Designing a minibinder for the PksL carrier domain

The binder covers a mostly helical surface on the carrier domain of Bacillus subtilis polyketide synthase PksL, where exposed hydrophobic side chains lie among acidic ones. The starting design, 87 residues long, meets this surface with its second, third and fourth helices.

Target sequence: NLFPETVDWLVTLFSDELKIAAEDFETDEPFQEYGIDSIILAQLVQQMNQQLNGDIDPSILFEYPTIESFAHWLISKY

Starting binder: MEEIKKALKKMTYGELDALTYDSMVAIKALRKIGSEEAEAQISALITLIYLILEVVRERHPEDYQEAKHQPRVHVLVKRGKPELLNQ

Predicted complex (target, then binder):
Amino acid sequence: NLFPETVDWLVTLFSDELKIAAEDFETDEPFQEYGIDSIILAQLVQQMNQQLNGDIDPSILFEYPTIESFAHWLISKY
Amino acid sequence: MEEIKKALKKMTYGELDALTYDSMVAIKALRKIGSEEAEAQISALITLIYLILEVVRERHPEDYQEAKHQPRVHVLVKRGKPELLNQ
């Protein structure tokens, strides 16, 4: 299923960037709970664009601030 | 672009983070407008954000990666889940 795979991909990406174990993520927690600043958010978007060959706006994580909400948006876009 | 990047190199990490935040807020507002001029401004702001990321990456990539490791304990403590510190 696309949604669980998308969530798993996002958790892996965030885990690598933040050095937080994947099992420590709660997909309904705002990203701000993980100590993320704006530079880190932009880096995550840049990595997503590189892997997807996409053009995701660096500000998108302000609009969809949880893994669940962002995964839903991402699936609808792609 | 080189003049902007030189100016960014003089800024602290905190100043770069604040500029990134302000740029993201501006992009969100400009998308609500949706004009061709707003889209050009959005493109320029995205370019600015990527220049900031380049400056940050170039400073001390080894030290920067170490700094990223430190906030994880703080996040878990803030959430009130100390049991997740069992690693």
């Amino acid at each position: 299923n696309l949604f669980p795979e998308t969530v798993d991909w996002l958790v892996t990406l965030f885990s690598d960037e933040l050095k937080i174990a994947a099992e420590d993520f709660e997909t309904d927690e705002p990203f701000q709970e993980y100590g993320i600043d704006s530079i880190i958010l932009a880096q995550l978007v840049q990595q997503m664009n590189q892997q997807l060959n996409g053009d995701i706006d660096p500000s998108i994580l302000f609009e969809y601030p949880t893994i669940e909400s962002f995964a839903h948006w991402l699936i609808s876009k792609y | 672009m080189e003049e902007i990047k030189k100016a960014l190199k003089k800024m602290t990490y905190g100043e770069l983070d604040a500029l990134t935040y302000d740029s993201m807020v501006a992009i969100k507002a400009l998308r609500k407008i949706g004009s061709e001029e707003a889209e050009a401004q959005i493109s320029a702001l995205i370019t600015l954000i990527y220049l900031i990321l380049e400056v940050v990456r170039e400073r001390h990539p080894e030290d920067y990666q170490e700094a990223k490791h430190q906030p994880r304990v703080h996040v878990l403590v803030k959430r009130g889940k100390p049991e997740l510190l069992n690693q």

The structures here are computed, so every effect on binding is a prediction rather than a measurement. Each round makes substitutions in the current lead, the best binder so far.

Round 1. Binder Asp17, in helix 2, hydrogen-bonds to the backbone of target Ser38 and Ile39, close to the like-charged Asp37. Binder Arg79, in helix 4, forms a salt bridge with target Glu26. What do D17V and R79K do?

Result: Predicted binding is about the same, and the starting design stays. Val17 packs against target Asp37 and Ile39, while Lys79 has no steady partner. Relief of charge repulsion may offset the lost bonds.

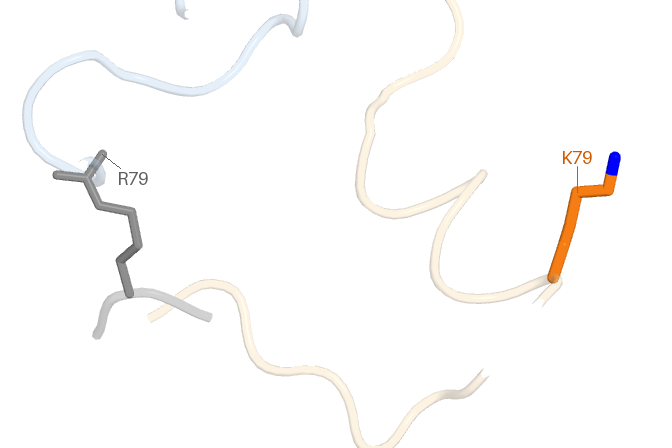
R79K, with the old side chain in gray overlaid on the new in orange; target residues, blue in other close-ups, are too distant to appear. The close-ups each come from a single predicted structure, whose polar contacts are dashed; the text follows the consensus of the predictions, so the two can differ.

Round 2. In helix 2, Met24 lies against target Ser38, Ala42, Pro58, Ser59 and Phe62, and Ile27 touches target Ser59. In helix 4, Val75 meets target Glu33 and Tyr34, while Arg72 is free. How do M24N, I27K, R72Y and V75N fare?

Result: They are predicted to impair binding greatly and are dropped. The variant cannot be placed reliably on the target, plausibly because hydrophobic contact residues have turned polar.

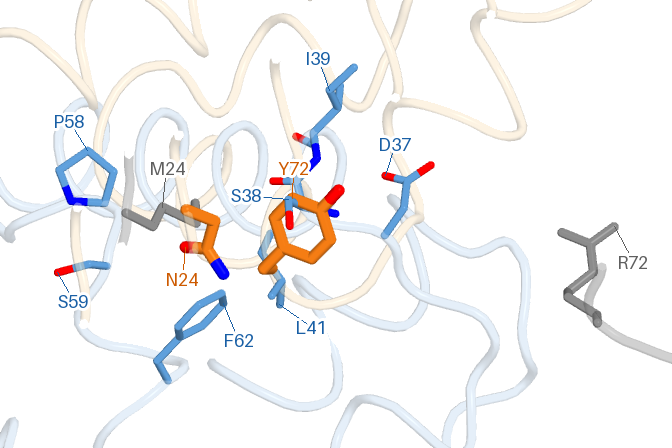
M24N and R72Y, laid onto the earlier pose, with target Ser38, Pro58 and Phe62.

Round 3. Binder His69 touches target Lys19 from helix 4, near the unengaged Arg72. What follows from H69D and R72D?

Result: Binding is predicted to change little, so neither is kept. The binder shifts, and neither aspartate finds a lasting contact, suggesting that His69 contributes little.

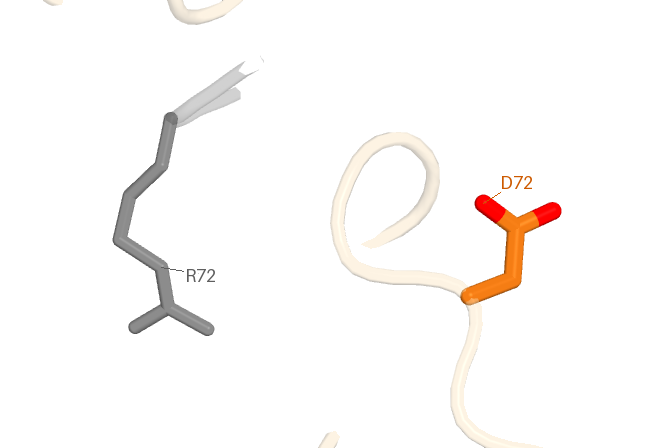
R72D, with the old binder laid onto the new pose and no target residue in range.

Round 4. Along helix 2, Asp17 sits by target Asp37, Tyr21 and Met24 share target Phe62, and Lys32 has no partner. What happens with D17N, Y21H, M24F and K32A?

Result: This set is predicted to improve binding greatly and becomes the current lead. Phe24 reaches target Leu41 as well as Ser38, Ser59 and Phe62. Asn17 keeps the backbone hydrogen bonds, His21 stays on target Phe62, and binder Arg31 gains a salt bridge to target Glu63. The phenyl ring may fill this hydrophobic patch better, though no substitution is tested alone.

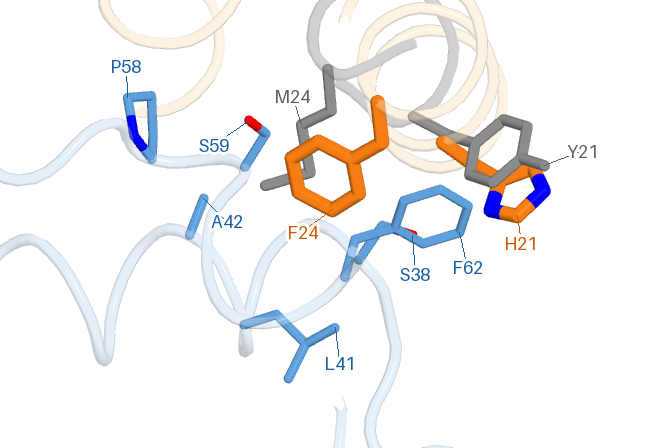
M24F and Y21H beside target Ser38, Leu41, Ser59 and Phe62.

Round 5. Binder Asn17 bonds to the target backbone, Tyr64 in helix 4 rests on target Ile40 and Gln43, and Arg79 pairs with target Glu29. Binder Leu84 is free in a loop. What do N17A, Y64N, R79L and L84E bring?

Result: They are predicted to impair binding and are discarded. Ala17 loses the hydrogen bonds, and Asn64 and Leu79 disengage. These losses probably add up.

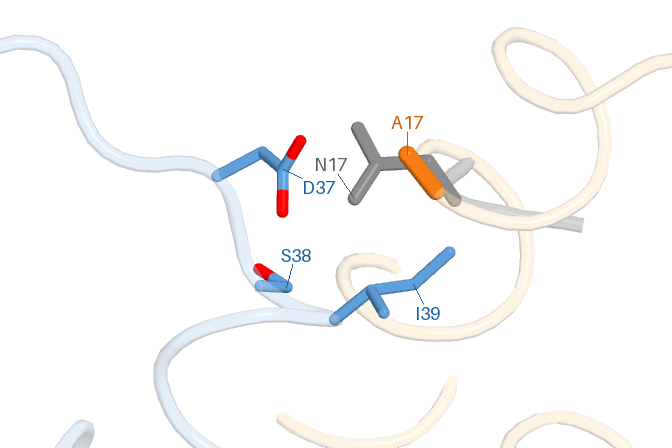
N17A beside target Asp37, Ser38 and Ile39.

Round 6. Leu53, in helix 3, touches target Ala42 and Gln43. In helix 4, Lys68 pairs with target Glu17, while His74 and Val75 meet target Tyr34. How do L53G, K68Y, H74S and V75I compare?

Result: Predicted binding holds level, and the current lead stands. Gly53 loses contact, Ser74 nearly does, and Ile75 packs as valine did. Tyr68 may compensate by spreading over target Glu17, Leu18, Ile40 and Gln43.

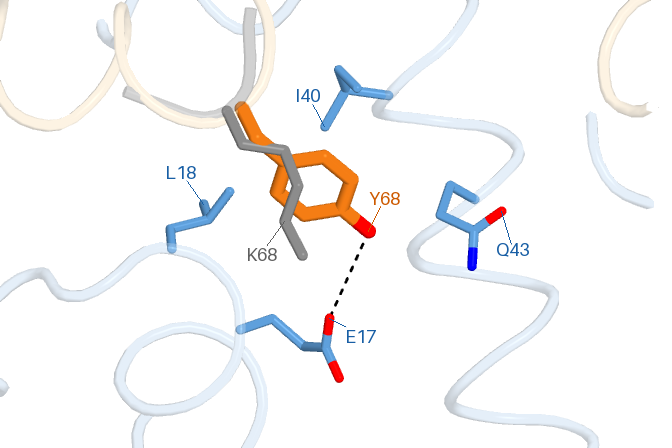
K68Y with target Glu17, Leu18, Ile40 and Gln43.

Round 7. Binder Asn17 bonds to the backbone of target Ser38 and Ile39, and Arg57, in helix 3, grazes target Gln46. What comes of N17D and R57V?

Result: The pair is predicted to improve binding and is carried forward. Asp17 keeps those bonds despite the nearby charge of target Asp37, and Val57 makes no steady contact. The contacts do not explain the gain.

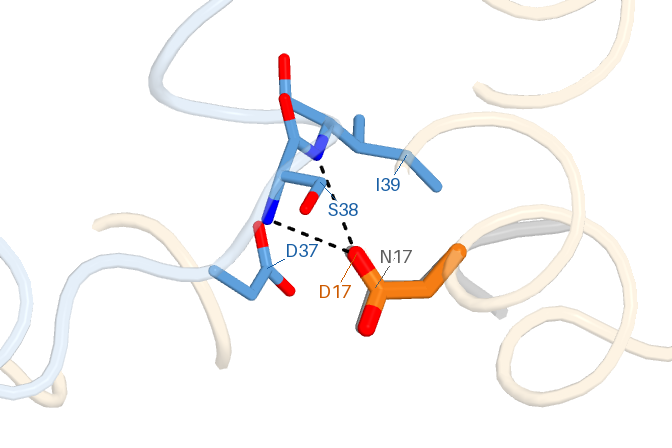
N17D next to target Asp37, Ser38 and Ile39.

Round 8. In helix 2, Leu16 brushes target Ile39 and Val25 touches target Phe62. Binder Arg72 now bonds to the backbone of target Lys19, and Val75 sits among target Ile20, Asp24 and Tyr34. What about L16I, V25W, R72Q and V75F?

Result: Predicted to impair binding severely, these are left behind. All four still touch the target, but binder Arg79 and Lys81 lose salt bridges to target Glu29 and Asp24. Large rings in place of valines may disturb the fit.

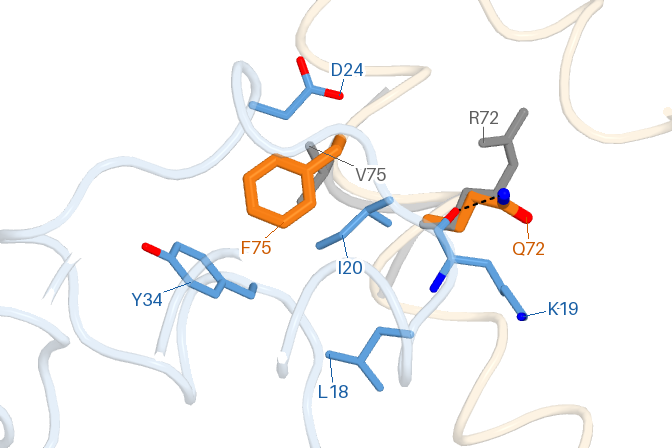
V75F and R72Q near target Lys19, Ile20, Asp24 and Tyr34.

Round 9. Binder Met1 has no partner, while Pro71, in helix 4, touches target Leu18 and Ile36. What do M1N and P71V change?

Result: They are predicted to improve binding, and both join the current lead. Val71 lies against target Tyr34 and Ile36, and binder Tyr64 gains a hydrogen bond to target Glu17. Since Asn1 remains unengaged, valine is the likelier cause, perhaps because it restores the backbone NH that proline lacks.

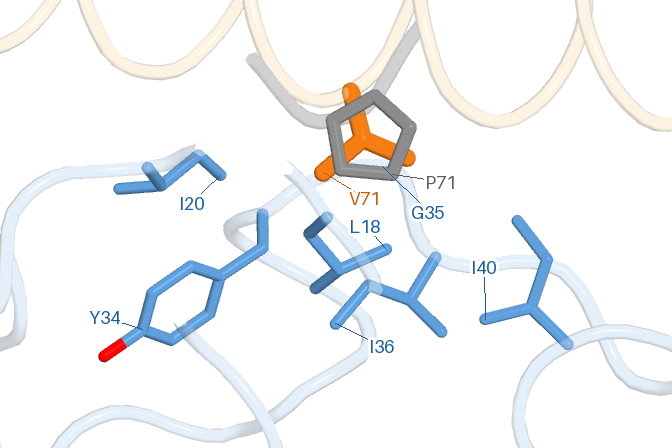
P71V among target Leu18, Tyr34 and Ile36.

Round 10. Ile46 and Tyr50, in helix 3, both meet target Pro58. In helix 4, Ala67 skims target Asp37 and Ile40, and Arg72 holds target Lys19 and Ile20. How do I46V, Y50A, A67M and R72D fare?

Result: The set is predicted to impair binding sharply and is rejected. Val46 keeps target Pro58 and Met67 reaches target Asp37, but Ala50 loses contact and Asp72 gives up the backbone bond. Lost packing and added negative charge near an acidic surface may both contribute.

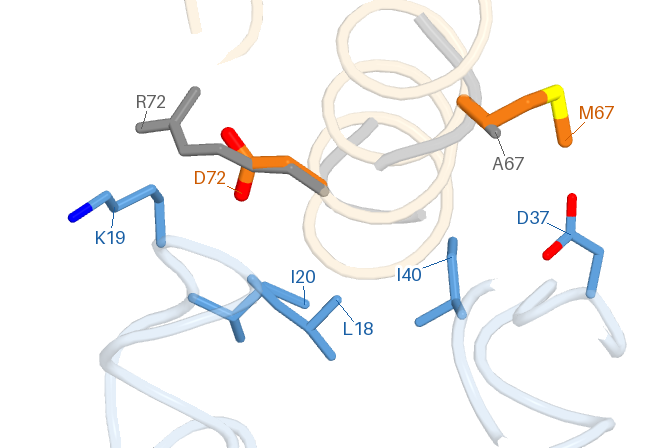
R72D and A67M with target Lys19, Ile20, Asp37 and Ile40.

Round 11. Binder Asp17 bonds to the backbone of target Ser38 and Ile39, and Lys81, in a loop, pairs with target Asp24. What follows from D17F and K81Y?

Result: Together they are predicted to impair binding greatly, so neither stays. Phe17 loses target Ile39, Tyr81 cannot form the salt bridge, and binder His21 and Val25 leave target Phe62. Bulk at 17, lost charge at 81, or both could be responsible.

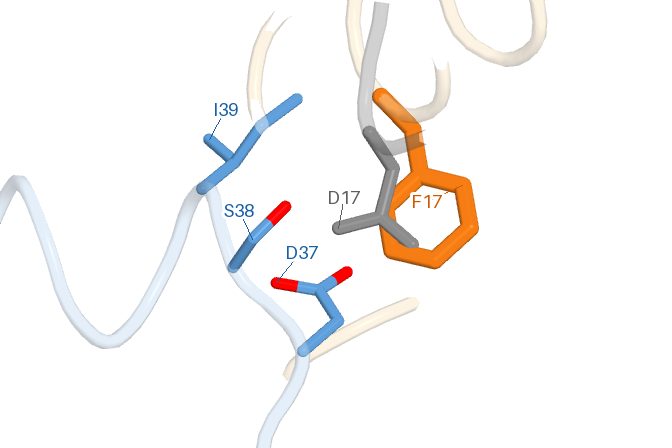
D17F beside target Asp37, Ser38 and Ile39.

Round 12. Binder Phe24 covers target Ser38, Leu41, Ser59 and Phe62, while Val57 only just reaches target Gln43. What do F24Y and V57A do?

Result: No clear change in binding is predicted, and the current lead remains. Tyr24 keeps the packing and hydrogen-bonds to the backbone of target Ser38 and Ala42, which may merely repay the cost of burying its hydroxyl.

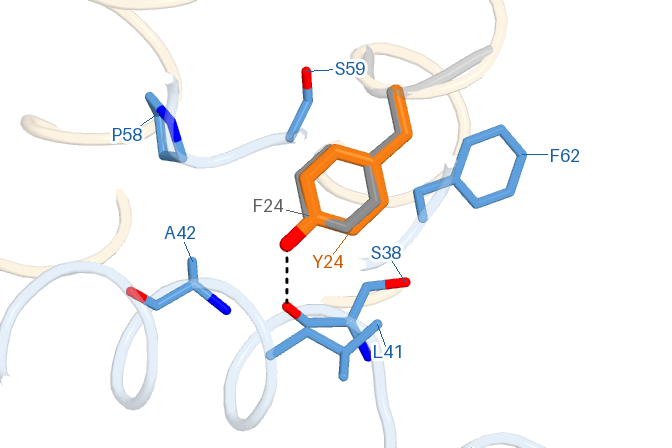
F24Y with target Ser38, Leu41, Ala42 and Phe62.

Round 13. Tyr13, in helix 2, hydrogen-bonds to target Asp37 and touches Ile39, and binder Phe24 spans target Ser38, Leu41, Ser59 and Phe62. What happens with Y13N and F24L?

Result: These are predicted to impair binding heavily and are dropped. Asn13 loses the hydrogen bond, and Leu24 trades target Ser38 and Leu41 for Pro58. The smaller side chains probably cover the surface less well.

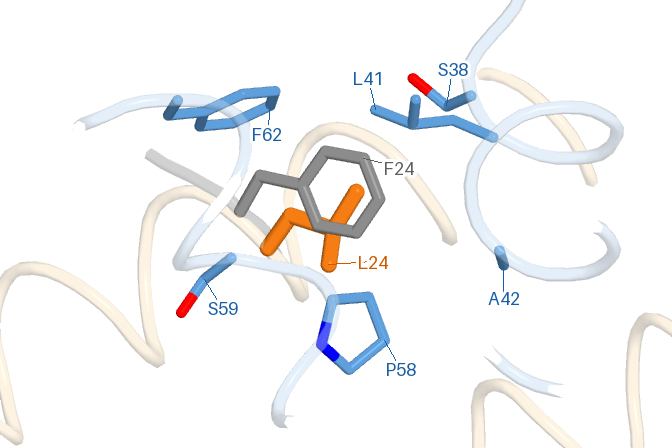
F24L with target Ser38, Leu41, Pro58 and Phe62.

Round 14. Binder Asp17 bonds to the target backbone at Ser38 and Ile39, as binder His74 does at Glu33. How do D17A and H74R compare?

Result: Predicted binding is much the same, and neither is adopted. Those bonds disappear, but Ala17 still touches target Ile39 and Arg74 meets target Tyr34 and Gly35. The bonds appear dispensable here.

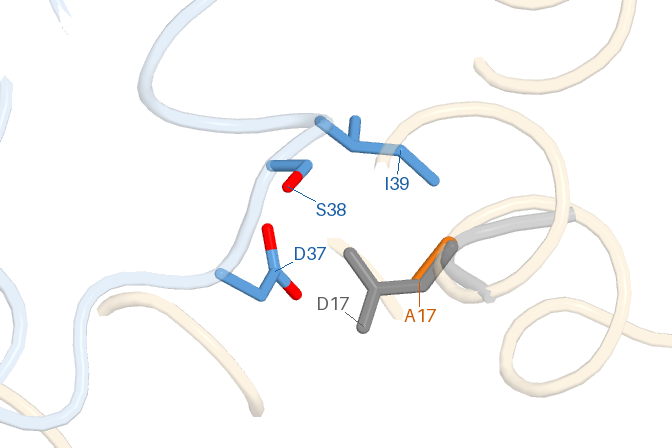
D17A near target Asp37, Ser38 and Ile39.

Round 15. Binder Tyr13 and Tyr64 hydrogen-bond to target Asp37 and Glu17 respectively, and both touch target Ile39. What comes of Y13I and Y64N?

Result: The current lead stays, with binding predicted to be about equal. Ile13 retains target Ile39, and Asn64 bonds to target Gln43. Hydrophobic contact may matter more at 13 than the hydroxyl does.

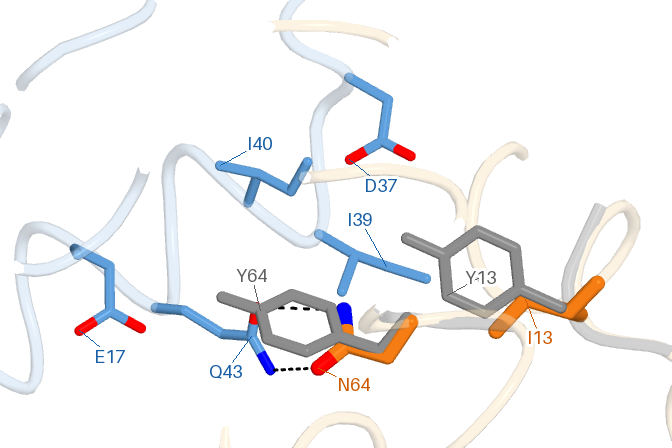
Y64N and Y13I with target Glu17, Asp37, Ile39 and Gln43.

Round 16. Binder Asp17 adjoins target Asp37, Ser38 and Ile39, and His21 leans on target Phe62. What do D17I and H21L bring?

Result: They leave predicted binding essentially unchanged and are not kept. Each packs against the same partners as before, suggesting that neither position must be polar.

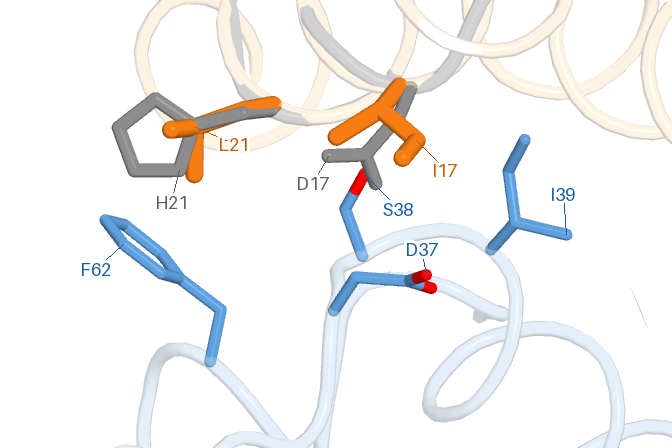
D17I and H21L beside target Asp37, Ser38, Ile39 and Phe62.

Round 17. Binder Tyr13 meets target Asp37 and Ile39, and His74 meets target Glu33 and Tyr34. Binder Val73, in helix 4, and Asn86, in a loop, are free. What about Y13R, V73K, H74K and N86K?

Result: The combination is predicted to impair binding greatly and is set aside. Lys74 keeps target Tyr34, but Arg13 hardly reaches the target, and binder Asp17 loses its backbone bonds. Losing hydrophobic contact at 13 may loosen this end of helix 2.

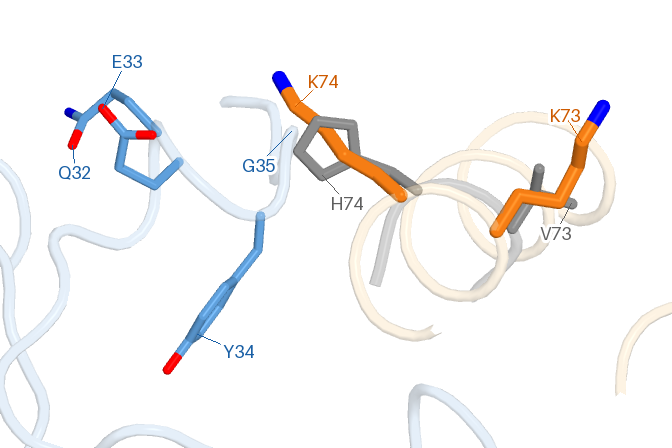
H74K and V73K near target Glu33, Tyr34 and Gly35.

The best design is the one from round 9, predicted to bind far better than the start. It carries M1N, Y21H, M24F, K32A, R57V and P71V, with position 17 back at aspartate.

Final binder: NEEIKKALKKMTYGELDALTHDSFVAIKALRAIGSEEAEAQISALITLIYLILEVVVERHPEDYQEAKHQVRVHVLVKRGKPELLNQ

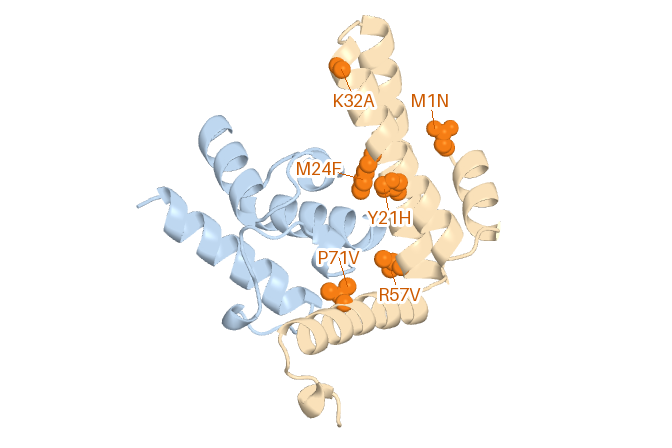
The final complex, with the target pale blue, the binder pale orange and side chains that differ from the start as orange spheres.

The predictions favor a binder with an aromatic ring, phenylalanine or tyrosine, at 24 against target Leu41 and Phe62, and a hydrophobic side chain at 13 against target Ile39. They also favor keeping binder Ile46 and Tyr50 over target Pro58, with valine at 71 and valine or isoleucine at 75 by target Tyr34. Around this packing, binder Arg31, Lys68, Lys78, Arg79 and Lys81 pair with the target's acidic residues, and Arg72 bonds to its backbone. Binder position 17 accepts several small or medium side chains, and 21 tolerates leucine.

Because substitutions come in groups, the cautions are inferences. The predictions disfavor large rings at 17, 25 and 75, asparagine or arginine at 13, smaller side chains at 24 and 50, and giving up the positive charges at 72 and 81 once they engage the target.